# Reading a minibinder's interface with RuvA

A phenylalanine near the end of a β-strand stands out on this face of RuvA, the Holliday junction branch migration subunit, here from Thermotogaceae. A 65-residue, three-helix minibinder starts out wrapped around its ring.

Target: MLVAVYGEVEGIKGNVVLLRVTDFVFQIHCDSKTVQSLKAGERVRLHTHLEFNQDGFTLYGFLDEEKLEVFEKITRVSKVGHRTALKILSSVEPDEFVYMIKSGDIERLSQVPGIGRKTAERLVSELKDEEFSITFTMNREYLDAVEALTVLGFSRSEARDAVRRVFKPNMNAEQIVKEALRLLSKKV

Starting binder: GRRERRERFLREAAEALAEILRLAEESGSSEEFARRVYELRRESPNPNAVKLGVFLFVQEVQARQ

Modelled complex:
Amino acid sequence: MLVAVYGEVEGIKGNVVLLRVTDFVFQIHCDSKTVQSLKAGERVRLHTHLEFNQDGFTLYGFLDEEKLEVFEKITRVSKVGHRTALKILSSVEPDEFVYMIKSGDIERLSQVPGIGRKTAERLVSELKDEEFSITFTMNREYLDAVEALTVLGFSRSEARDAVRRVFKPNMNAEQIVKEALRLLSKKV
Amino acid sequence: GRRERRERFLREAAEALAEILRLAEESGSSEEFARRVYELRRESPNPNAVKLGVFLFVQEVQARQ
């Protein structure tokens, strides 16, 4: 049941958004990156997923359909639940996740919080042939460069932004890091 | 089991949705509607099924738009 709900953010408690729709307030569970982009009083459209469980139901919400699609496909993998899917999407961008799946990068997947080696193998095995609406532009060198910059002390957000600005498909990770450091050292 | 419990929950949610739709037609104001829906949830032996009924009502209203 893929539908969107439009309402006002009444409050945020941890990773739960309290979304007011007319006279009703819904508890919508989100990943931490989604929550960090929202503020109380803001009117938003959240694309929702409904999970049935023994205690009733839980609503999950995302700002775009592509992220919701990735979330739903993760939850369909054997022994991978909704909380694990949120943990994954709190740690990695949806397009990077799809890249890792399509490239079969078990090693990188297993380093994502919430993903051990067995889970990484299961994710690749069950999702490699899935069609995702989201597209990716990165390759292995791109991700290696982002990781190298985080080891050097930059935040993942800073590293990703710098790499995105300089990345060309023909560059290796060393070239990418060199150019990204030039941008980061200019202090803007 | 689990399947039977889920089927009962969904049936109760569908029943709640039907009642909420009826309340929406009968209520003279949004305040009266909200109060009657609140009472429906409080009086229900399965309040979570009513909460799902409310969510489904909102989805249906926004879809009809």

That residue is the target's Phe52. Every structure and binding verdict here comes from computation, with no experiment behind it. All mutations are in the binder, and each mutant is compared with the template, the best design so far.

## 1. Valine 37 to leucine

Val37, in helix 2, packs against target Phe24. How does a longer side chain fare?

It is predicted to weaken binding. The mutant cannot be placed reliably, so crowding against the ring is only a guess.

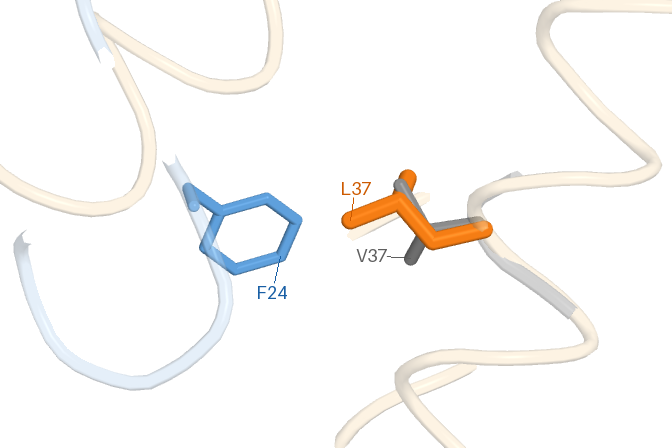
Valine 37 to leucine, overlaid on the template's pose, with the old side chain gray, the new one orange and target Phe24 blue. Here and below, any dashes link polar atoms that lie close in one sampled model; the text follows the consensus of the predictions, so the two can differ.

## 2. Phenylalanine 55 to methionine, valine 58 to alanine

In helix 3, Phe55 contacts target Val5, Phe26 and Leu59, while Val58 meets target Val21 and Phe26. What follows from a flexible chain and a smaller one?

The pair is predicted to be deleterious, and its pose is uncertain. Either mutation could loosen the hydrophobic packing.

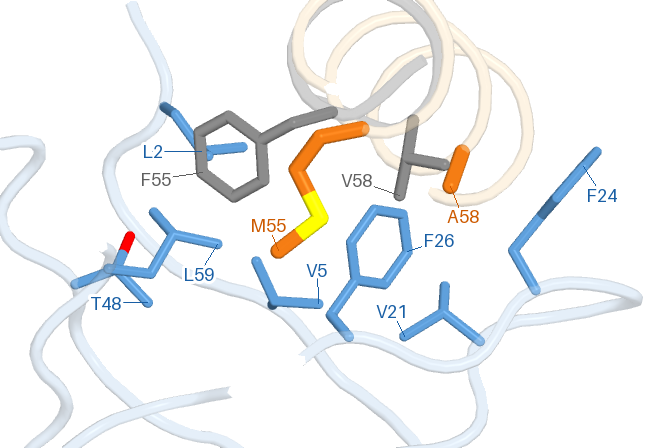
Phenylalanine 55 to methionine and valine 58 to alanine, near target Val5, Val21, Phe26 and Leu59.

## 3. Arginine 5 to threonine, leucine 10 to alanine

In helix 1, Arg5 grazes target Gln54 and Leu10 rests on target Phe52. What does shortening both do?

Affinity is expected to fall. No dependable pose emerges; less cover for the ring is plausible, but neither mutation can be singled out.

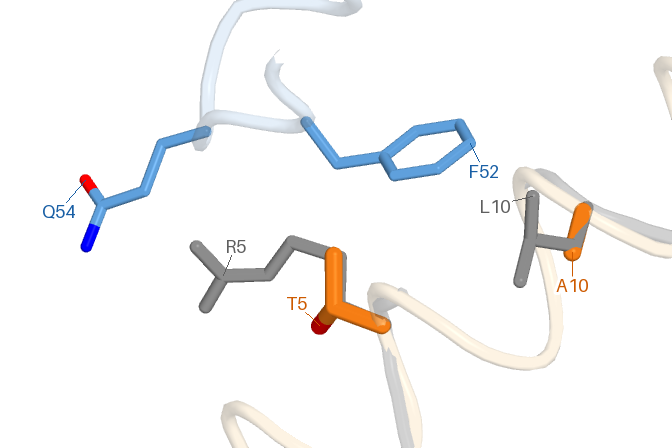
Arginine 5 to threonine and leucine 10 to alanine, overlaid on the template's pose by target Phe52 and Gln54.

## 4. Asparagine 48 to serine

Asn48, early in helix 3, hydrogen-bonds to the backbone of target Asp55. How does a smaller polar residue compare?

It brings a large predicted gain and becomes the template. Serine makes the same backbone bond, so the contacts leave the gain unexplained.

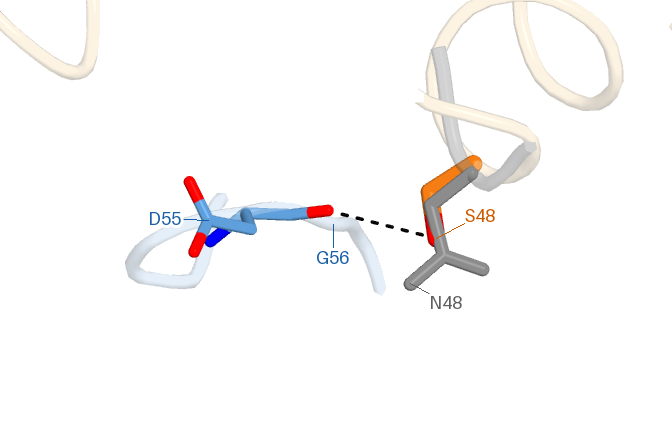
Asparagine 48 to serine beside target Asp55 and Gly56.

## 5. Leucine 52 to phenylalanine, phenylalanine 55 to tyrosine

Binder Leu52, in helix 3, contacts target Leu50 and Phe57; Phe55 meets target Val5, Phe26, Thr48 and Leu59. What happens when both grow?

Binding is predicted to weaken sharply, with no trustworthy pose. Added bulk or a buried hydroxyl could be responsible.

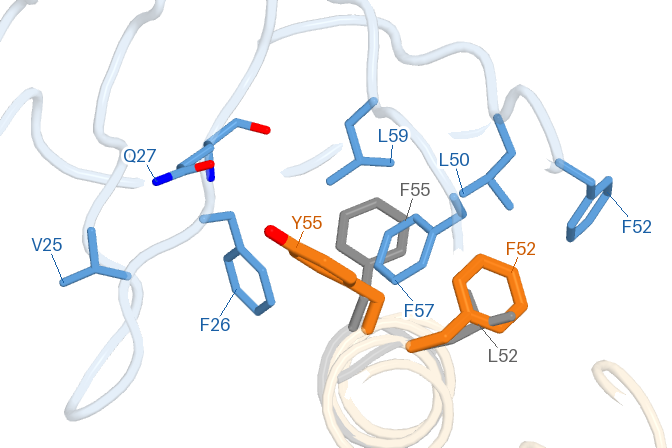
Leucine 52 to phenylalanine and phenylalanine 55 to tyrosine, overlaid on the template's pose near target Phe26, Leu50 and Phe57.

## 6. Arginine 6 to isoleucine, glutamine 59 to valine

Arg6, in helix 1, lies against target Phe52, and Gln59, in helix 3, against target Val3. How do branched hydrophobic replacements fare?

They are predicted to be beneficial, and both enter the template. Ile6 only brushes target Phe52, Asn53 and Gln54, while Val59 keeps the Val3 contact. Valine may suit that nonpolar neighbor better, though the credit belongs to the pair.

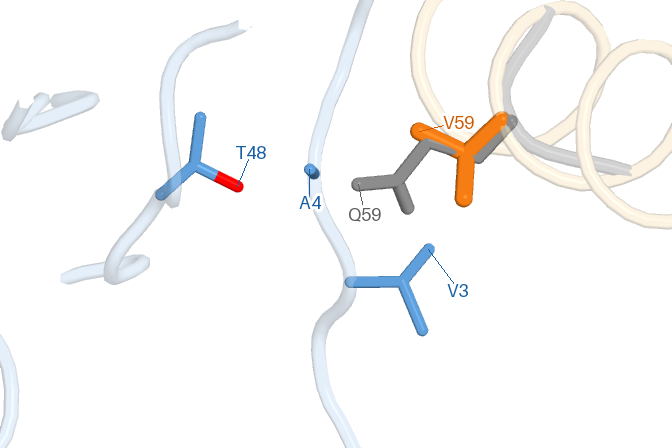
Glutamine 59 to valine near target Val3, Ala4 and Thr48.

## 7. Arginine 2 to lysine, phenylalanine 55 to alanine

Arg2, in helix 1, skims target Phe52 and Gln54. Phe55 now sits among target Val5, Phe26, Thr48, Leu50 and Leu59. What comes of exchanging one positive residue for another and removing the ring?

The predicted loss is large and the pose unreliable. An emptied hydrophobic pocket is a likely cause, although the mutations are not tested separately.

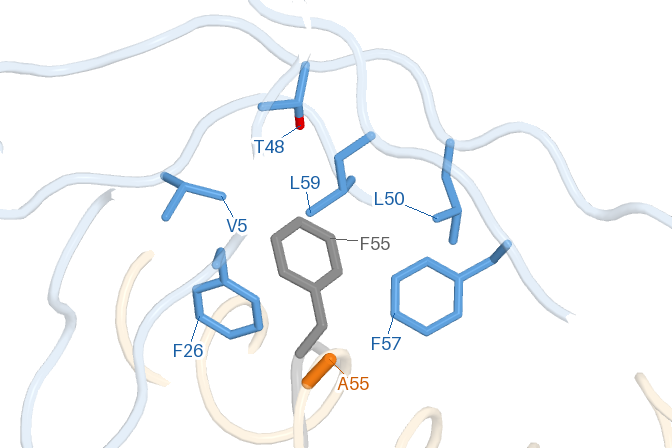
Phenylalanine 55 to alanine among target Val5, Phe26, Leu50 and Leu59.

## 8. Phenylalanine 55 to tryptophan

Phe55 occupies that same pocket around target Val5, Phe26 and Leu59. How does a double ring compare?

Tryptophan is expected to reduce affinity greatly. The mutant has no credible placement, but the result suggests that shape matters as well as aromatic character.

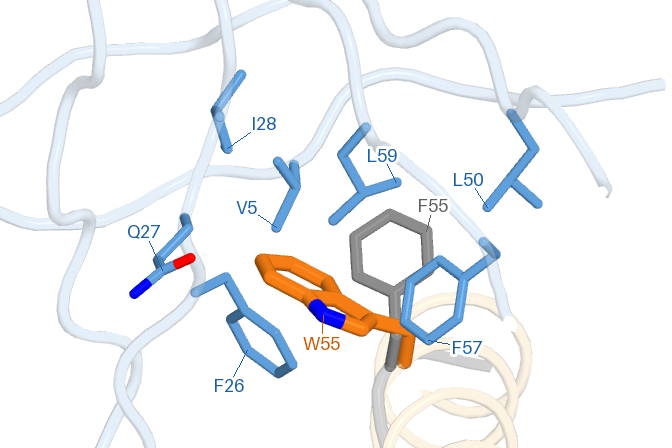
Phenylalanine 55 to tryptophan, overlaid on the template's pose near target Val5, Phe26, Leu50 and Leu59.

## 9. Phenylalanine 55 to glutamate

The target residues around Phe55 are nonpolar apart from Thr48. What does a negative charge do here?

It is predicted to be strongly deleterious, again with an uncertain pose. Burying a carboxylate without a partner is costly, and the series as a whole suggests a pocket matched to phenylalanine in both size and polarity.

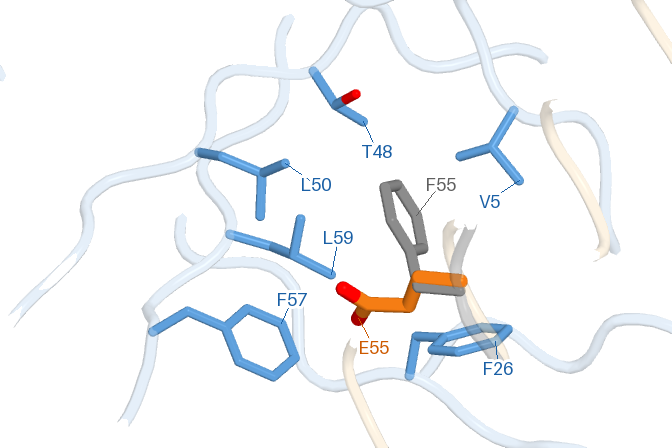
Phenylalanine 55 to glutamate, overlaid on the template's pose near target Val5, Phe26, Leu50 and Leu59.

## 10. Lysine 51 to methionine

Lys51, in helix 3, lies along target Phe57. How does an uncharged chain of similar length perform?

Methionine is predicted to strengthen binding and joins the template. It keeps Phe57 and also reaches target Phe26. A flexible, sulfur-containing chain probably suits these rings better than one ending in a charge.

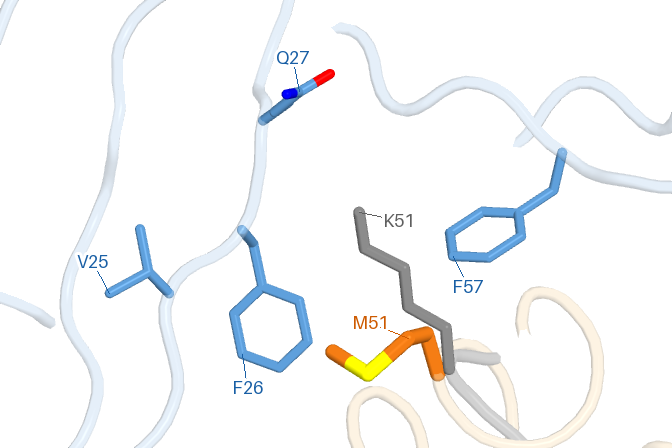
Lysine 51 to methionine beside target Phe26 and Phe57.

## 11. Phenylalanine 9 to leucine

Phe9, in helix 1, spans target Phe52, Asp55, Gly56 and Phe57. What changes with an aliphatic side chain?

The result is a predicted loss. Leu9 retains Phe52 and Gly56 but misses Asp55 and Phe57, suggesting that the ring's reach matters. Hydrogen bonds gained from binder Arg2 and Ser48 to the target backbone do not compensate.

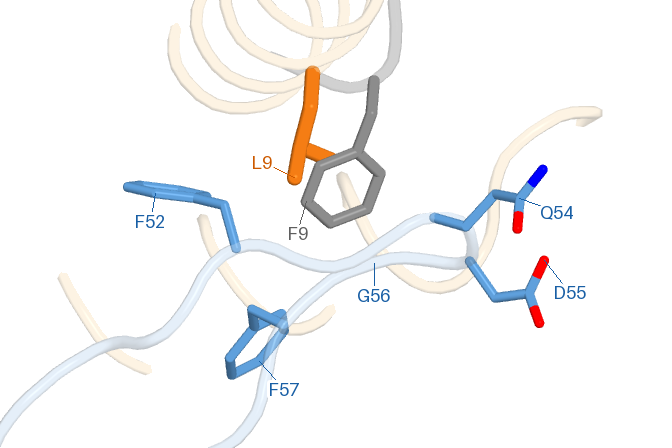
Phenylalanine 9 to leucine near target Phe52, Asp55, Gly56 and Phe57.

## 12. Asparagine 46 to lysine

Asn46, in the loop before helix 3, makes glancing contact with target Asp55. What does an opposite charge do?

It is predicted to be neutral, so the template stays. Lys46 forms a salt bridge with Asp55, and binder Ser48 regains its backbone bond there. An exposed charge pair may barely repay the water it displaces.

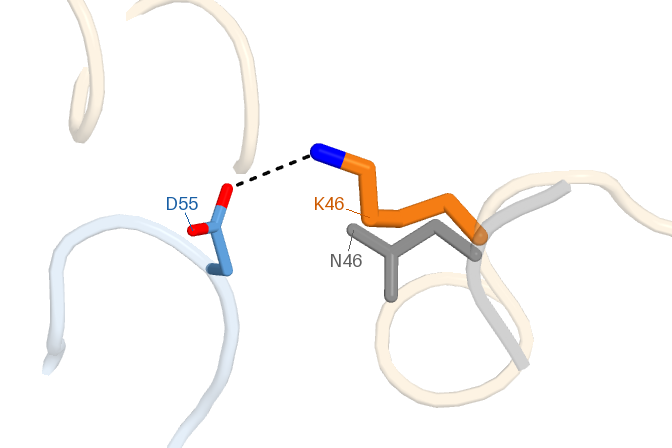
Asparagine 46 to lysine beside target Asp55.

## 13. Valine 58 to leucine

Val58 rests on target Val21 and Phe26. What does an extra carbon do at this spot?

Predicted affinity hardly moves, and valine is kept. Leu58 holds the old contacts and adds target Phe24, so there seems to be spare room but little reward for filling it.

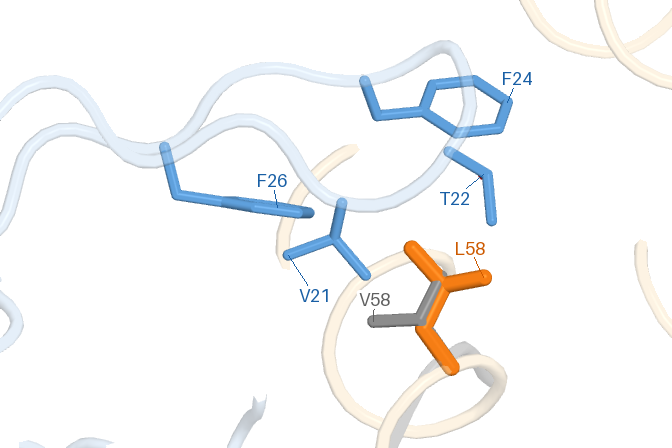
Valine 58 to leucine near target Val21, Phe24 and Phe26.

## 14. Tyrosine 38 to glycine, leucine 52 to alanine

Tyr38, in helix 2, packs on target Phe24 and hydrogen-bonds to the backbone of target Asp23. Leu52 meets target Leu50 and Phe57. What follows when both shrink?

Affinity is expected to drop steeply. Gly38 has no lasting target contact, Ala52 keeps only Phe57, and binder Met51 leaves target Phe26. Both mutations strip packing, and glycine may also destabilize the helix; their shares are unknown.

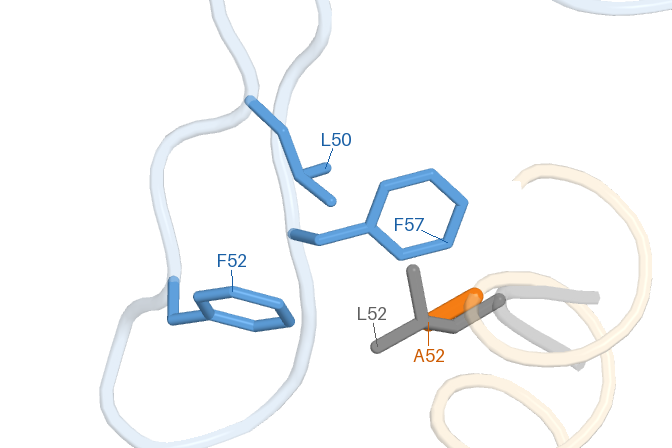
Leucine 52 to alanine near target Leu50, Phe52 and Phe57.

## 15. Phenylalanine 9 to isoleucine, phenylalanine 33 to isoleucine

Phe9 covers the target turn from Phe52 to Phe57, and Phe33, in helix 2, contacts target Phe24. How do isoleucines compare?

Together they give a large predicted loss. Like leucine, Ile9 reaches only Phe52 and Gly56, while Ile33 makes no stable contact. Binder Ser30 gains a hydrogen bond to target Asp23, but Tyr38 loses its own. Shorter reach at either position could contribute.

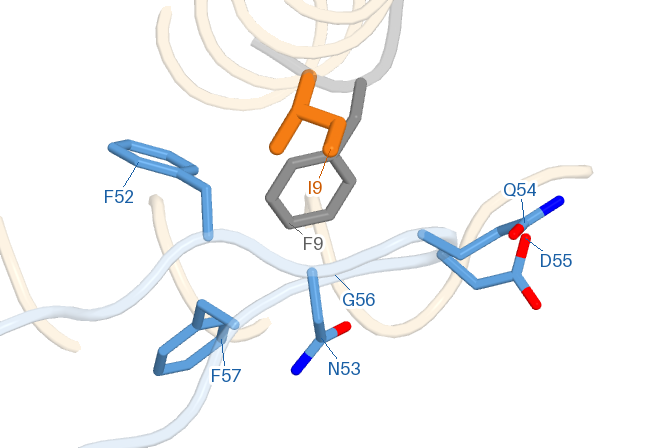
Phenylalanine 9 to isoleucine near target Phe52, Gly56 and Phe57.

## 16. Leucine 52 to phenylalanine

Binder Leu52 packs against target Leu50 and Phe57. What does this mutation do on its own?

It is predicted to weaken binding greatly. The new ring keeps those contacts and adds target Phe52, yet binder Phe55 loses target Thr48 and Val59 loses target Val5. The bulk may shift helix 3, which could also account for mutant 5 without involving its tyrosine.

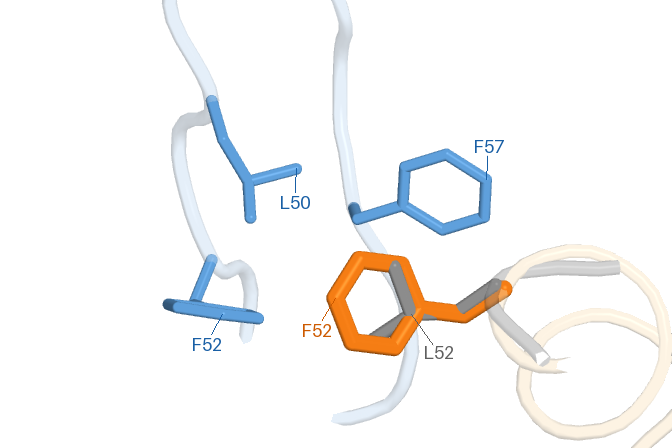
Leucine 52 to phenylalanine among target Leu50, Phe52 and Phe57.

## 17. Tyrosine 38 to glutamate, valine 54 to alanine

Tyr38 engages target Asp23 and Phe24, while Val54, in helix 3, touches target Phe24 and Phe26. What do a charge and a smaller side chain do together?

The combination is predicted to be deleterious. Ala54 still meets both rings, but Glu38 holds no steady contact. That points toward position 38, though this pair cannot establish it.

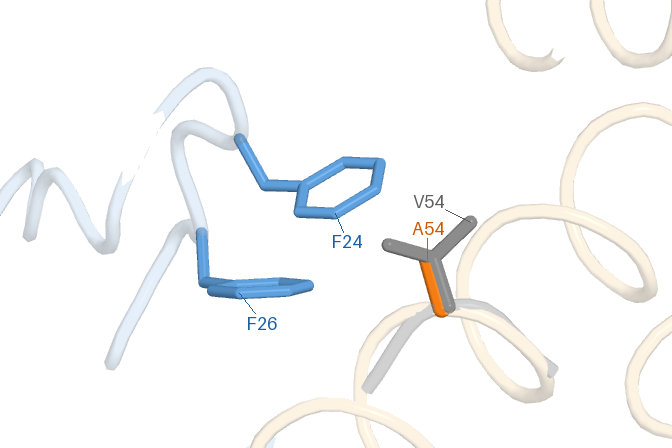
Valine 54 to alanine beside target Phe24 and Phe26.

## 18. Tyrosine 38 to glutamate

Tyr38 offers its ring to target Phe24 and a hydrogen bond to target Asp23. How does glutamate fare with Val54 left in place?

It is expected to reduce affinity, so this mutation alone could explain the previous result. Like glycine, glutamate loses both interactions, which is the likely reason; its charge may also repel Asp23.

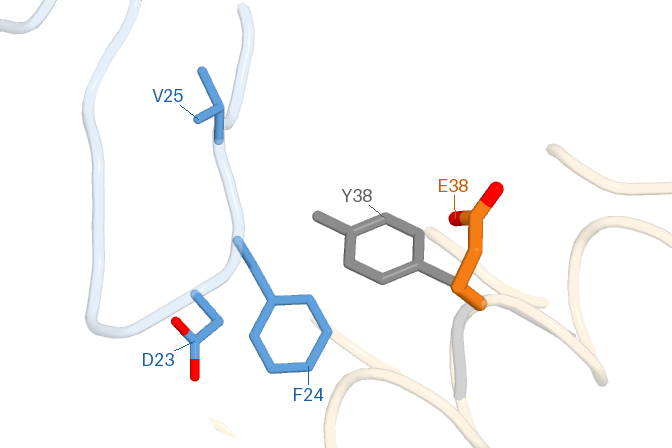
Tyrosine 38 to glutamate near target Asp23, Phe24 and Val25.

## What RuvA wants from a binder

The best design is mutant 10, which carries asparagine 48 to serine, arginine 6 to isoleucine, glutamine 59 to valine and lysine 51 to methionine. It is predicted to bind far more strongly than the start, and its modelled interface is confident.

Final binder: GRRERIERFLREAAEALAEILRLAEESGSSEEFARRVYELRRESPNPSAVMLGVFLFVVEVQARQ

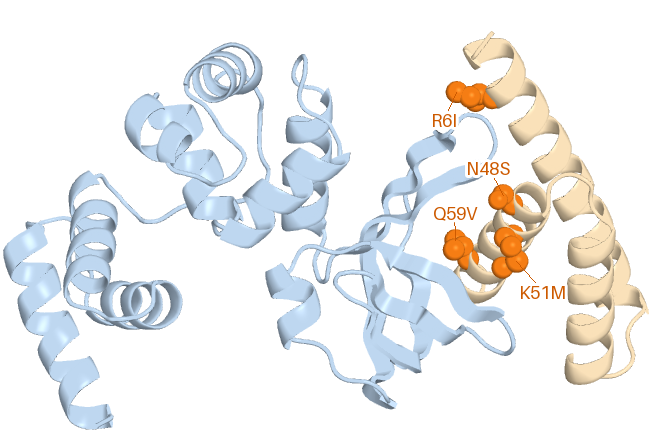
The final complex, with the target pale blue, the binder pale orange and side chains changed from the start as orange spheres.

The predictions favor closely fitted hydrophobic side chains across the target's strands. On helix 3, they favor phenylalanine at 55 in the pocket of target Val5, Phe26 and Leu59, leucine at 52 against target Leu50 and Phe57, and methionine at 51 against target Phe26 and Phe57. Position 58 accepts valine or leucine.

On either side, the predictions favor binder Phe9 across the turn after target Phe52, and binder Val37 and Tyr38 against target Phe24, with the tyrosine also bonding to the Asp23 backbone. Serine is preferred at 48 for reasons the contacts do not reveal. Support for binder Ile6, Leu10, Phe33 and Val59 comes only from paired mutations.

They argue against extra bulk at 37, 52 or 55, glutamate at 38 or 55, and giving up the ring at 9. An added contact, even a salt bridge, need not bring a predicted gain.